# Reading a nanobody interface with cellular retinoic acid binding protein 2

Our target is cellular retinoic acid binding protein 2, a small protein that carries retinoic acid inside cells. The site we are considering brings together a largely hydrophobic helical surface and neighbouring loops and strands that bear more polar groups.

The target sequence: MPDFSGNWKIIRSENFEDLLKVLGVNVMLRKIAVAAASKPAVEIKQEGDTFYIKTSTTVRTTEINFKIGEEFEEQTVDGRPCKSLVKWESENKMVCEQRLLKGEGPKTSWTRELTNDGELVLTMTADDVVCTRVYIRE

The starting nanobody: QVQLQESGGGLVQPGGSLRLSCAASGFISYKYSMSWVRQAPGEGREWVSSIILSWGKTYYADSVKGRFTIARDNVKNTLYLLMDSLKSDDTAVYYCARGFSILASDSWGQGTQVTVSS

In silico complex, binder last:
């Protein structure tokens, strides 16, 4: 069975600024966020269907704990509180749908997938814009 | 829910200074960021400055860099915007805001008017 556990180092990022633009983030703040996200610290611990994921940058640290199939609270990529629900799409790919706790905004979701080559592929979607970030184990 | 209330606005001549205050009704934990955002008549909202409370990092829009200073008094639970060398282009309603990141806010104040004219 695939195991997402590890400390993960980013090796590729595509469309992160475009994602923030769809979310309504000011251009100067987008540049700050892109710089901060260039060297994230990512730690994942998995036990069965239970996950802990910590992501740290110079502007923000997030920690989430969830079980596949059970709603939990987290934040969208731009920091808005939401309810999230993660389901397995395949043996090695989980998909998360999100809904905002307050207000309205673009529809957001994310996926995390382990590839056969040992890469972790994160996608983050806001409306029609997809950001892809790829990591390897440290 | 936190309530945010700005004060310290007013009429000032070009080149003058003002200090805006934003009082919060409850404790704002270090996990939040706080920002100032302004809106001139007939314009959209313009981000001015932010501070990340966990370690005090500050950010400024290019239009105010070198003239404005954001600061937080953790004991008084108050956010400040120190505005120096004010120009007519700084005329706006100034809003204080809180969010889990500098990218998006979940709480806003009512605003305080700053008018720069001779």
């Amino acid at each position: 069975m695939p195991d997402f556990s590890g400390n993960w180092k980013i090796i590729r990022s595509e469309n992160f600024e475009d994602l923030l633009k769809v979310l309504g983030v000011n251009v100067m703040l987008r540049k700050i966020a892109v710089a901060a996200a260039s060297k994230p610290a990512v730690e994942i611990k998995q036990e069965g269907d239970t996950f802990y994921i910590k992501t740290s940058t110079t502007v923000r640290t997030t920690e989430i704990n969830f079980k596949i199939g059970e709603e939990f609270e987290e934040q969208t990529v731009d920091g808005r509180p939401c309810k999230s629900l993660v389901k397995w799409e395949s043996e090695n790919k989980m998909v998360c749908e999100q809904r905002l706790l307050k207000g309205e905004g673009p529809k957001t979701s994310w996926t995390r997938e382990l590839t056969n080559d040992g890469e972790l592929v994160l996608t983050m979607t806001a409306d029609d814009v997809v950001c892809t970030r790829v990591y390897i184990r440290e | 829910q936190v309530q945010l209330q700005e004060s310290g606005g007013g009429l000032v001549q070009p080149g003058g200074s003002l200090r805006l205050s934003c009082a919060a009704s409850g404790f704002i934990s270090y996990k939040y960021s706080m920002s100032w955002v302004r809106q001139a008549p007939g314009e959209g909202r313009e981000w001015v400055s932010s501070i990340i409370l966990s370690w005090g990092k500050t950010y400024y829009a290019d239009s105010v860099k070198g003239r404005f200073t954001i600061a937080r008094d953790n004991v008084k639970n108050t956010l400040y915007l120190l505005m120096d060398s004010l120009k007519s282009d700084d005329t706006a309603v100034y809003y204080c805001a809180r969010g889990f990141s500098i990218l998006a806010s979940d709480s806003w104040g009512q605003g305080t008017q700053v008018t720069v004219s001779s």

Residues are numbered sequentially along each chain, without an antibody numbering scheme. On the target, the helices contribute L20, M28, L29, I32 and A33; the loops V25, N26, T58, V59, V77, D78 and K102; and the strands R60, Q75, G79, R80 and P81. The nanobody meets this surface with its framework and two binding loops, CDR2 and CDR3.

Each candidate makes one replacement in the parent, the best design so far, and is compared with it. All structures and outcomes here are computed predictions, unverified by experiment.

## 1. F100Y

Will F100Y, in CDR3, let the binder engage the target more strongly? Yes, more strongly, by prediction.

Phenylalanine and tyrosine both rest against target Q75 and P81, so the contacts alone do not explain the gain. Tyrosine keeps the ring and adds a hydroxyl, which may suit this partly polar patch. Y100 is carried forward.

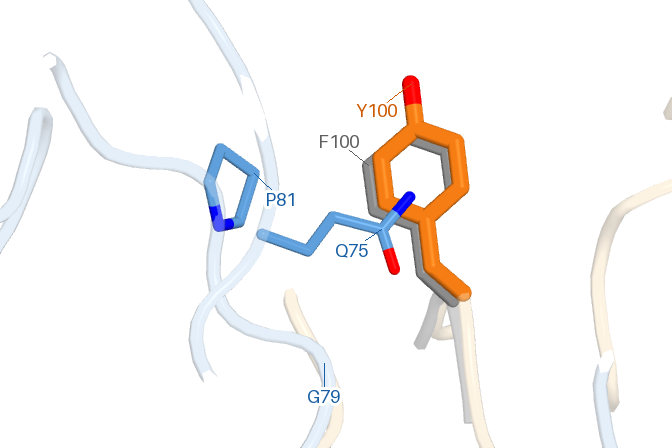
F100Y, with the old side chain in gray, the new one in orange, and target Q75, G79 and P81 in blue. Each close-up shows one of several predicted models, with close polar atoms joined by dashes; the discussion ignores those that don't recur across predictions.

## 2. I102V

Is the CDR3 candidate I102V better, worse or the same as the parent at binding? It is predicted to be far worse.

The parent's I102 lies against L29 on a target helix. Valine is only one carbon smaller, yet the binder can no longer be placed reliably. The full reach of isoleucine may be needed to make this hydrophobic contact, and I102 stays.

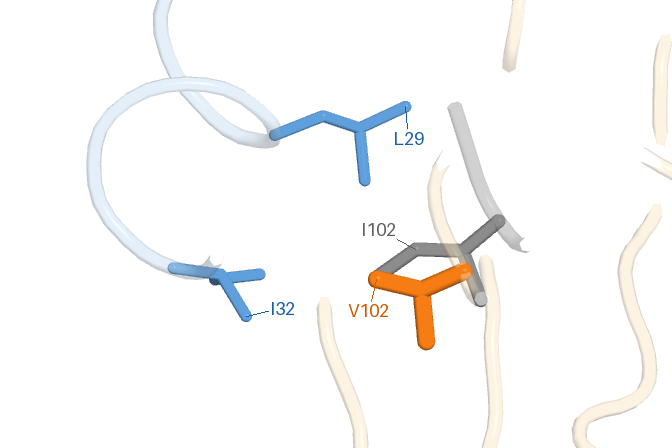
I102V beside target L29 and I32.

## 3. L103I

Does L103I, one step along CDR3, make the binder stick better? No, it makes predicted binding much worse.

L103 nestles among target V25, L29, A33 and D78, whereas the isoleucine candidate has no dependable bound arrangement. The two side chains have the same atoms, but isoleucine branches closer to the backbone. That suggests shape matters here as well as hydrophobicity. We keep leucine.

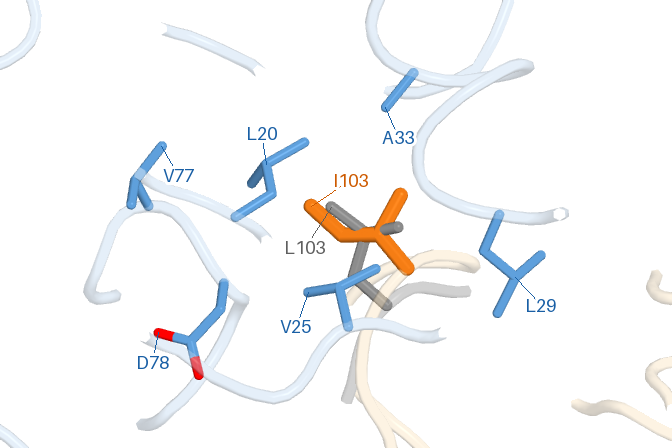
L103I among target L20, V25, L29, A33, V77 and D78.

## 4. A104Y

Will A104Y, also in CDR3, give a stronger hold on the target? Yes, the modelled hold is stronger.

Alanine touches target D78 and R80, and tyrosine meets the same pair. Its broad ring probably covers more of their surface than a methyl group can, while its hydroxyl is compatible with charged surroundings. Y104 joins Y100 in the parent.

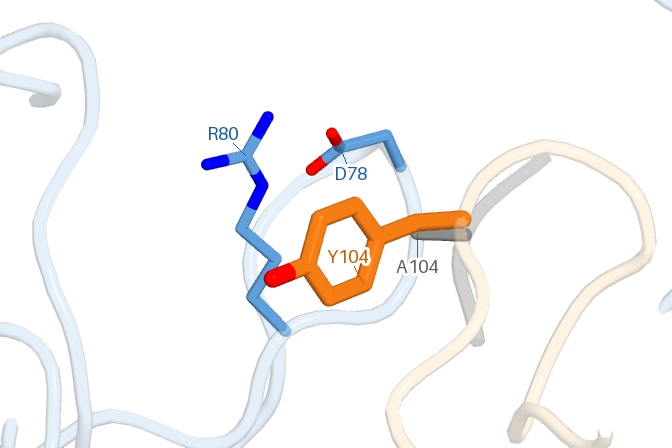
A104Y beside target D78 and R80.

## 5. S101I

How does S101I in CDR3 compare with the parent: better, worse or the same? Its computed binding is far worse.

S101 makes a hydrogen bond to the backbone of target D78. Isoleucine has no hydroxyl to offer and brings a bulky branch, and the complex becomes uncertain. Either lost bonding or crowding could be responsible. The parent is unchanged.

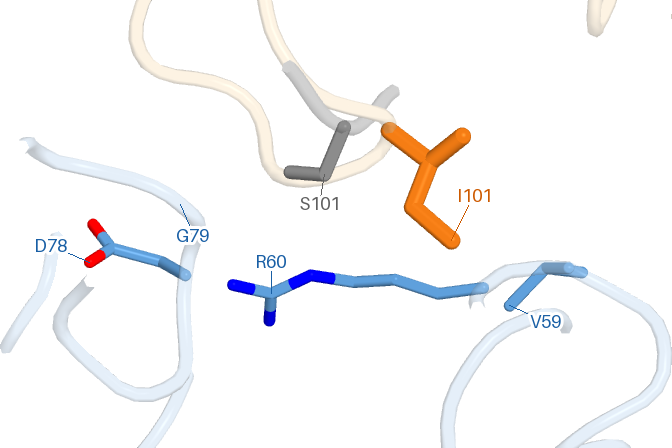
S101I, laid onto the earlier design's pose, with target V59, R60, D78 and G79.

## 6. Y100R

What do you think: does Y100R help CDR3 stick to the target? No, it is expected to weaken binding.

Arginine still touches target Q75 but gives up the contact that tyrosine makes with P81. Proline rings often sit well against aromatic faces, and a flexible, charged chain is plausibly a poorer partner. Y100 remains.

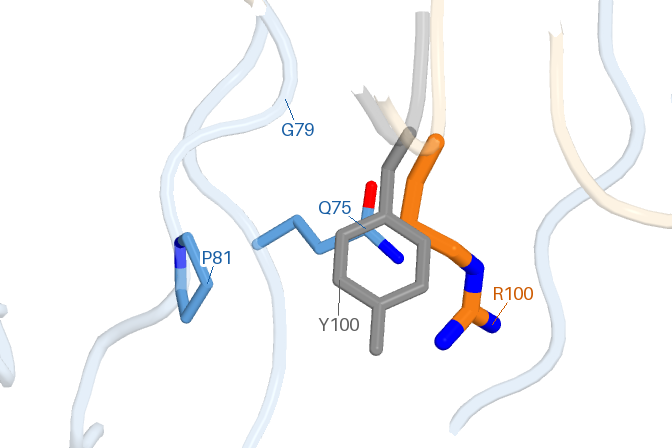
Y100R near target Q75, G79 and P81.

## 7. S105Y

Will S105Y, further along CDR3, let the binder engage more strongly? No, less strongly, according to the prediction.

Serine has no consistent contact with the target, and tyrosine only grazes target L29. That hardly explains the loss, though the ring may disturb the loop while gaining little surface in return. We retain S105.

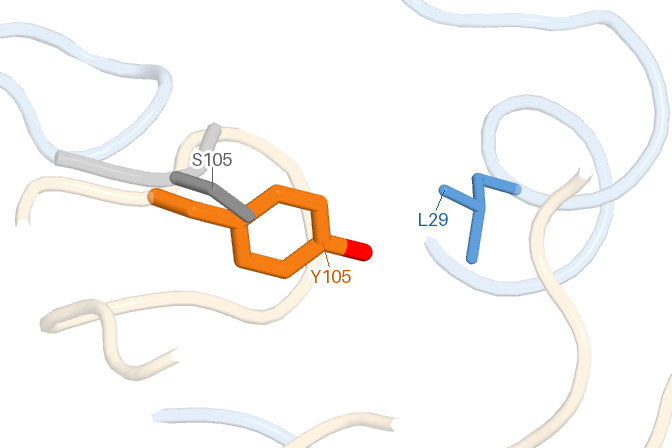
S105Y with target L29.

## 8. Y104R

Is the CDR3 replacement Y104R better, worse or the same for binding? Far worse, as modelled.

Like tyrosine, arginine lies against target D78 and R80. It adds a salt bridge to D78 and a hydrogen bond to the backbone of target L23. However, its positive charge sits close to that of R80, and binder S101 loses its bond to the D78 backbone. Repulsion and the lost bond seem to outweigh the gains, a reason to inspect the neighbours of any salt bridge. Y104 stays.

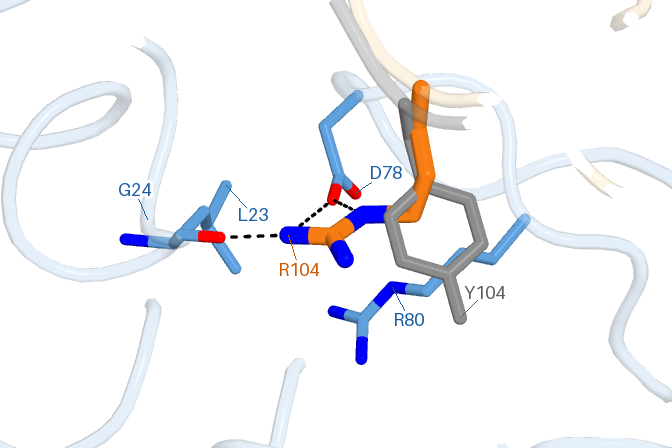
Y104R among target L23, G24, D78 and R80.

## 9. S101R

Does S101R in CDR3 make the nanobody stick better? No, predicted binding falls sharply.

Serine's hydrogen bond reaches the backbone of target D78, while arginine yields no trustworthy placement of the binder. Arginine can donate hydrogen bonds too, so polarity alone appears insufficient. Together with isoleucine, it points to a need for a small side chain, and serine is kept.

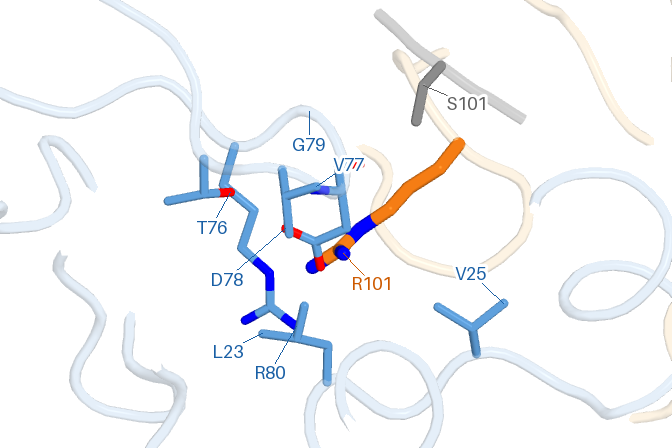
S101R, laid onto the earlier design's pose, with target L23, V25, T76, V77, D78, G79 and R80.

## 10. W55N

Turning to CDR2, will W55N strengthen engagement? Yes, the binder is predicted to engage more strongly.

Tryptophan leans on T58 in a target loop. Asparagine instead forms a hydrogen bond to that residue's backbone, and binder K57 now settles against T58 as well. A compact polar side chain may let the loops fit more closely than the large ring allows. N55 enters the parent alongside Y100 and Y104.

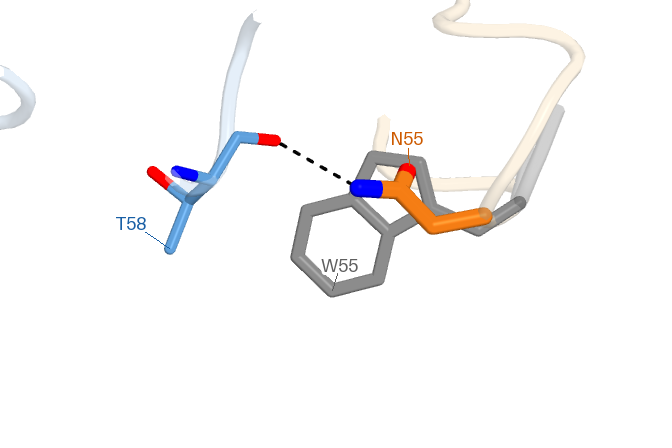
W55N beside target T58.

## 11. L103V

Back in CDR3, is L103V better than the parent, worse or the same? Its expected binding is worse.

In this parent, L103 reaches target L20 as well as V25, L29, A33 and D78. Valine retains only V25 and D78. Every lost partner is a hydrophobic helix residue, which suggests valine is too short to fill the space. Leucine remains.

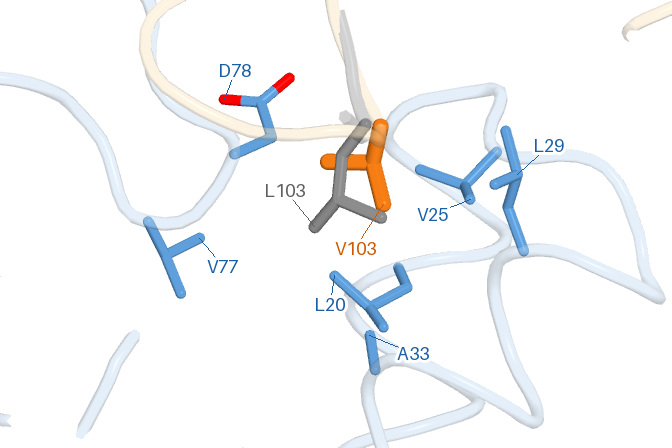
L103V among target L20, V25, L29, A33, V77 and D78.

## 12. I52L

Would you expect I52L, in CDR2, to make the binder stick better? No, it makes computed binding worse.

Both side chains touch target V59, but with leucine, binder N55 loses its hydrogen bond to target T58, and binder K57 loses its contact there too. Isoleucine may help hold CDR2 in position for its neighbours. We keep I52.

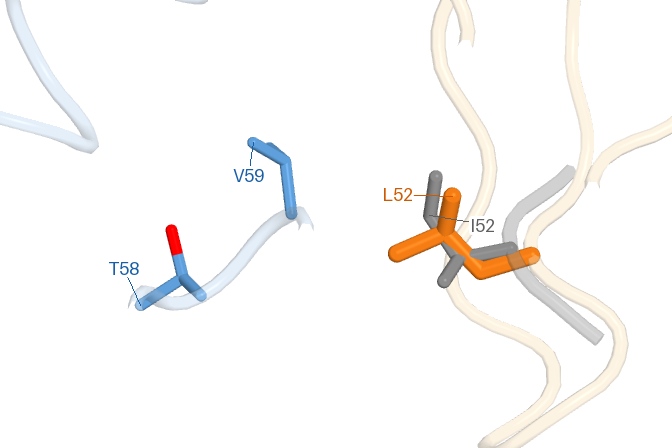
I52L beside target T58 and V59.

## 13. I102N

Will I102N let CDR3 grip the target more strongly? No, the predicted grip is far weaker.

Isoleucine provides a nonpolar partner for target L29. With asparagine, no convincing complex emerges, and a polar amide is probably ill suited to that surface. Given the valine result, both size and hydrophobicity seem to count. I102 is retained.

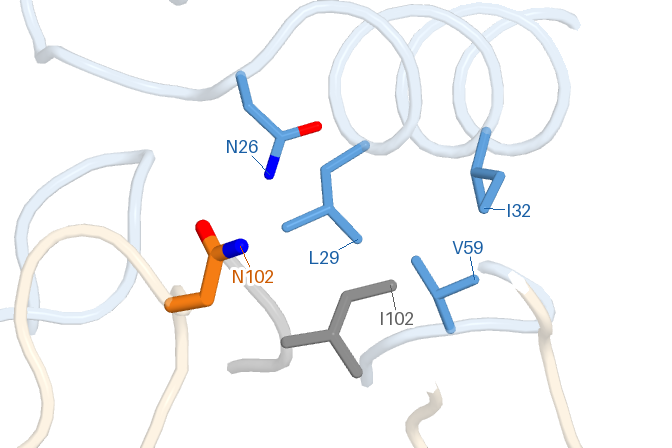
I102N, laid onto the earlier design's pose, with target N26, L29, I32 and V59.

## 14. Y100H

Where does Y100H in CDR3 leave binding: better, worse or the same? About the same, by prediction.

Histidine preserves tyrosine's contacts with target Q75 and P81, adds a hydrogen bond to Q75 and touches G79. Extra contacts therefore need not bring a net gain. A ring bearing a polar group may be what suits this position, which would also fit the phenylalanine and arginine results. The parent keeps Y100.

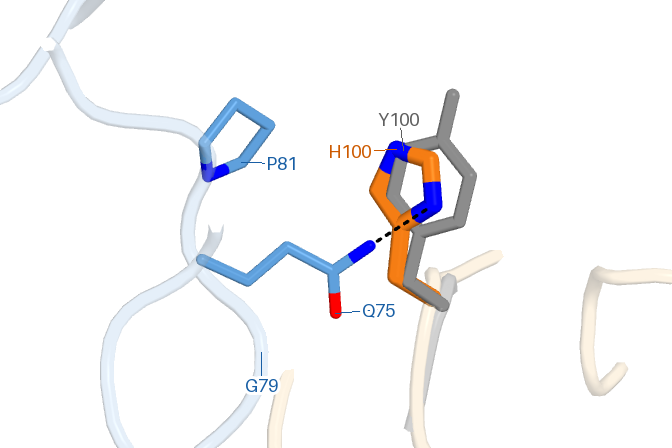
Y100H near target Q75, G79 and P81.

## 15. L103S

Does the CDR3 replacement L103S improve how the binder sticks? No, modelled binding is much worse.

Serine touches only target D78, giving up leucine's contacts with L20, V25, L29 and A33. Small and polar, it presumably leaves this hydrophobic space unfilled. L103 stays.

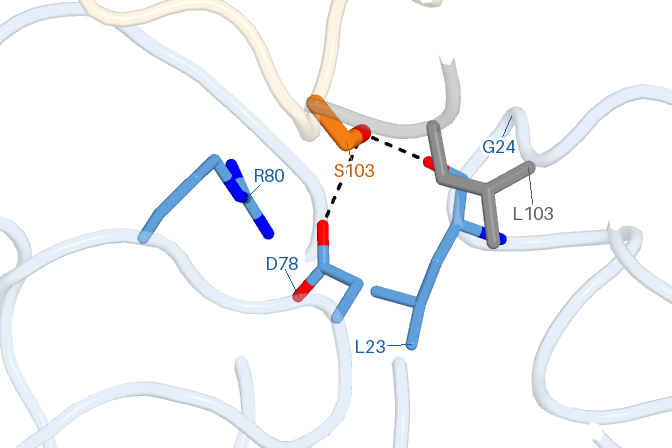
L103S, with the old binder laid onto the new pose, near target L23, G24, D78 and R80.

## 16. S101Y

Will S101Y in CDR3 let the binder engage more strongly? No, it is predicted to engage far less strongly.

Tyrosine spreads across target V59, R60, D78 and G79 but lacks serine's hydrogen bond to the D78 backbone. Meanwhile, binder Y104 gains contact with target G79, and binder Y100 parts from target P81. The ring appears to shift the loop, in keeping with the poor showing of the other large residues here. S101 remains.

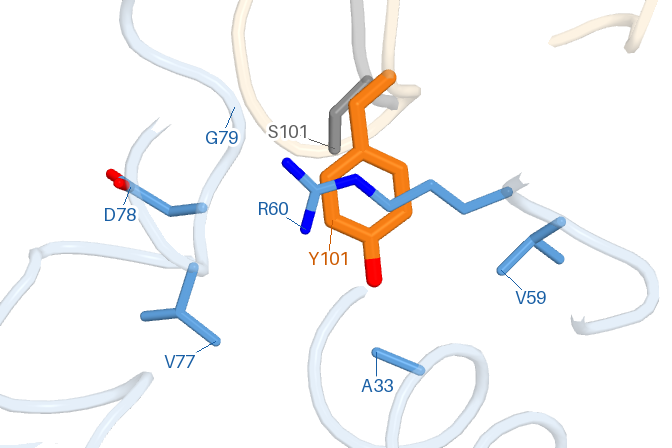
S101Y among target A33, V59, R60, V77, D78 and G79.

## The resulting design

The best design in the series carries W55N, F100Y and A104Y. It is predicted to bind far better than the starting nanobody, and its interface is modelled with confidence.

Its sequence: QVQLQESGGGLVQPGGSLRLSCAASGFISYKYSMSWVRQAPGEGREWVSSIILSNGKTYYADSVKGRFTIARDNVKNTLYLLMDSLKSDDTAVYYCARGYSILYSDSWGQGTQVTVSS

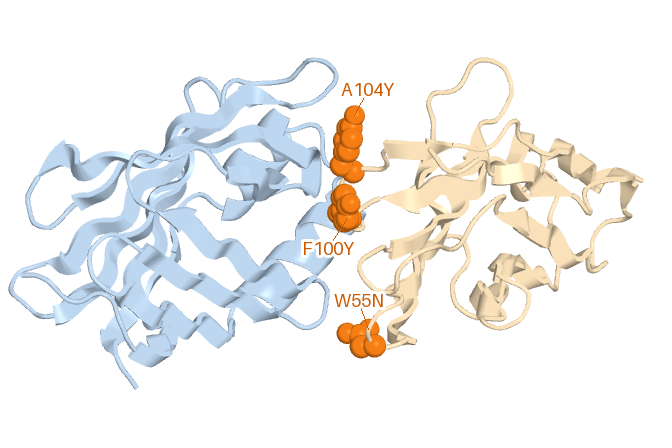
The whole final complex, with the target in pale blue, the binder in pale orange, and side chains that differ from the start as orange spheres.

## What does this target want from a binder?

At the target's helices, the predictions favor hydrophobic side chains of a particular shape. Binder L103 fits among target L20, V25, L29 and A33, and binder I102 meets target L29. Binder W47, Y59 and A61 also contact the helices, although no candidate tests them.

Around target Q75 to P81, the predictions favor a small serine at binder position 101, bonded to the backbone of target D78. Nearby, they favor rings with polar groups: tyrosine or histidine at binder position 100, against target Q75 and P81, and tyrosine at 104, against target R80. At the target's T58 and V59 loop, they favor asparagine at binder position 55 for its backbone hydrogen bond, with binder I52 and K57 alongside.

The predictions argue against shortening binder residues 102 and 103 or making them polar, moving the branch at 52 or 103, adding bulk at 101 or 105, and placing arginine at 100 or 104. They also suggest judging each replacement by what happens to its neighbours, since a new contact can come at the cost of a backbone hydrogen bond elsewhere.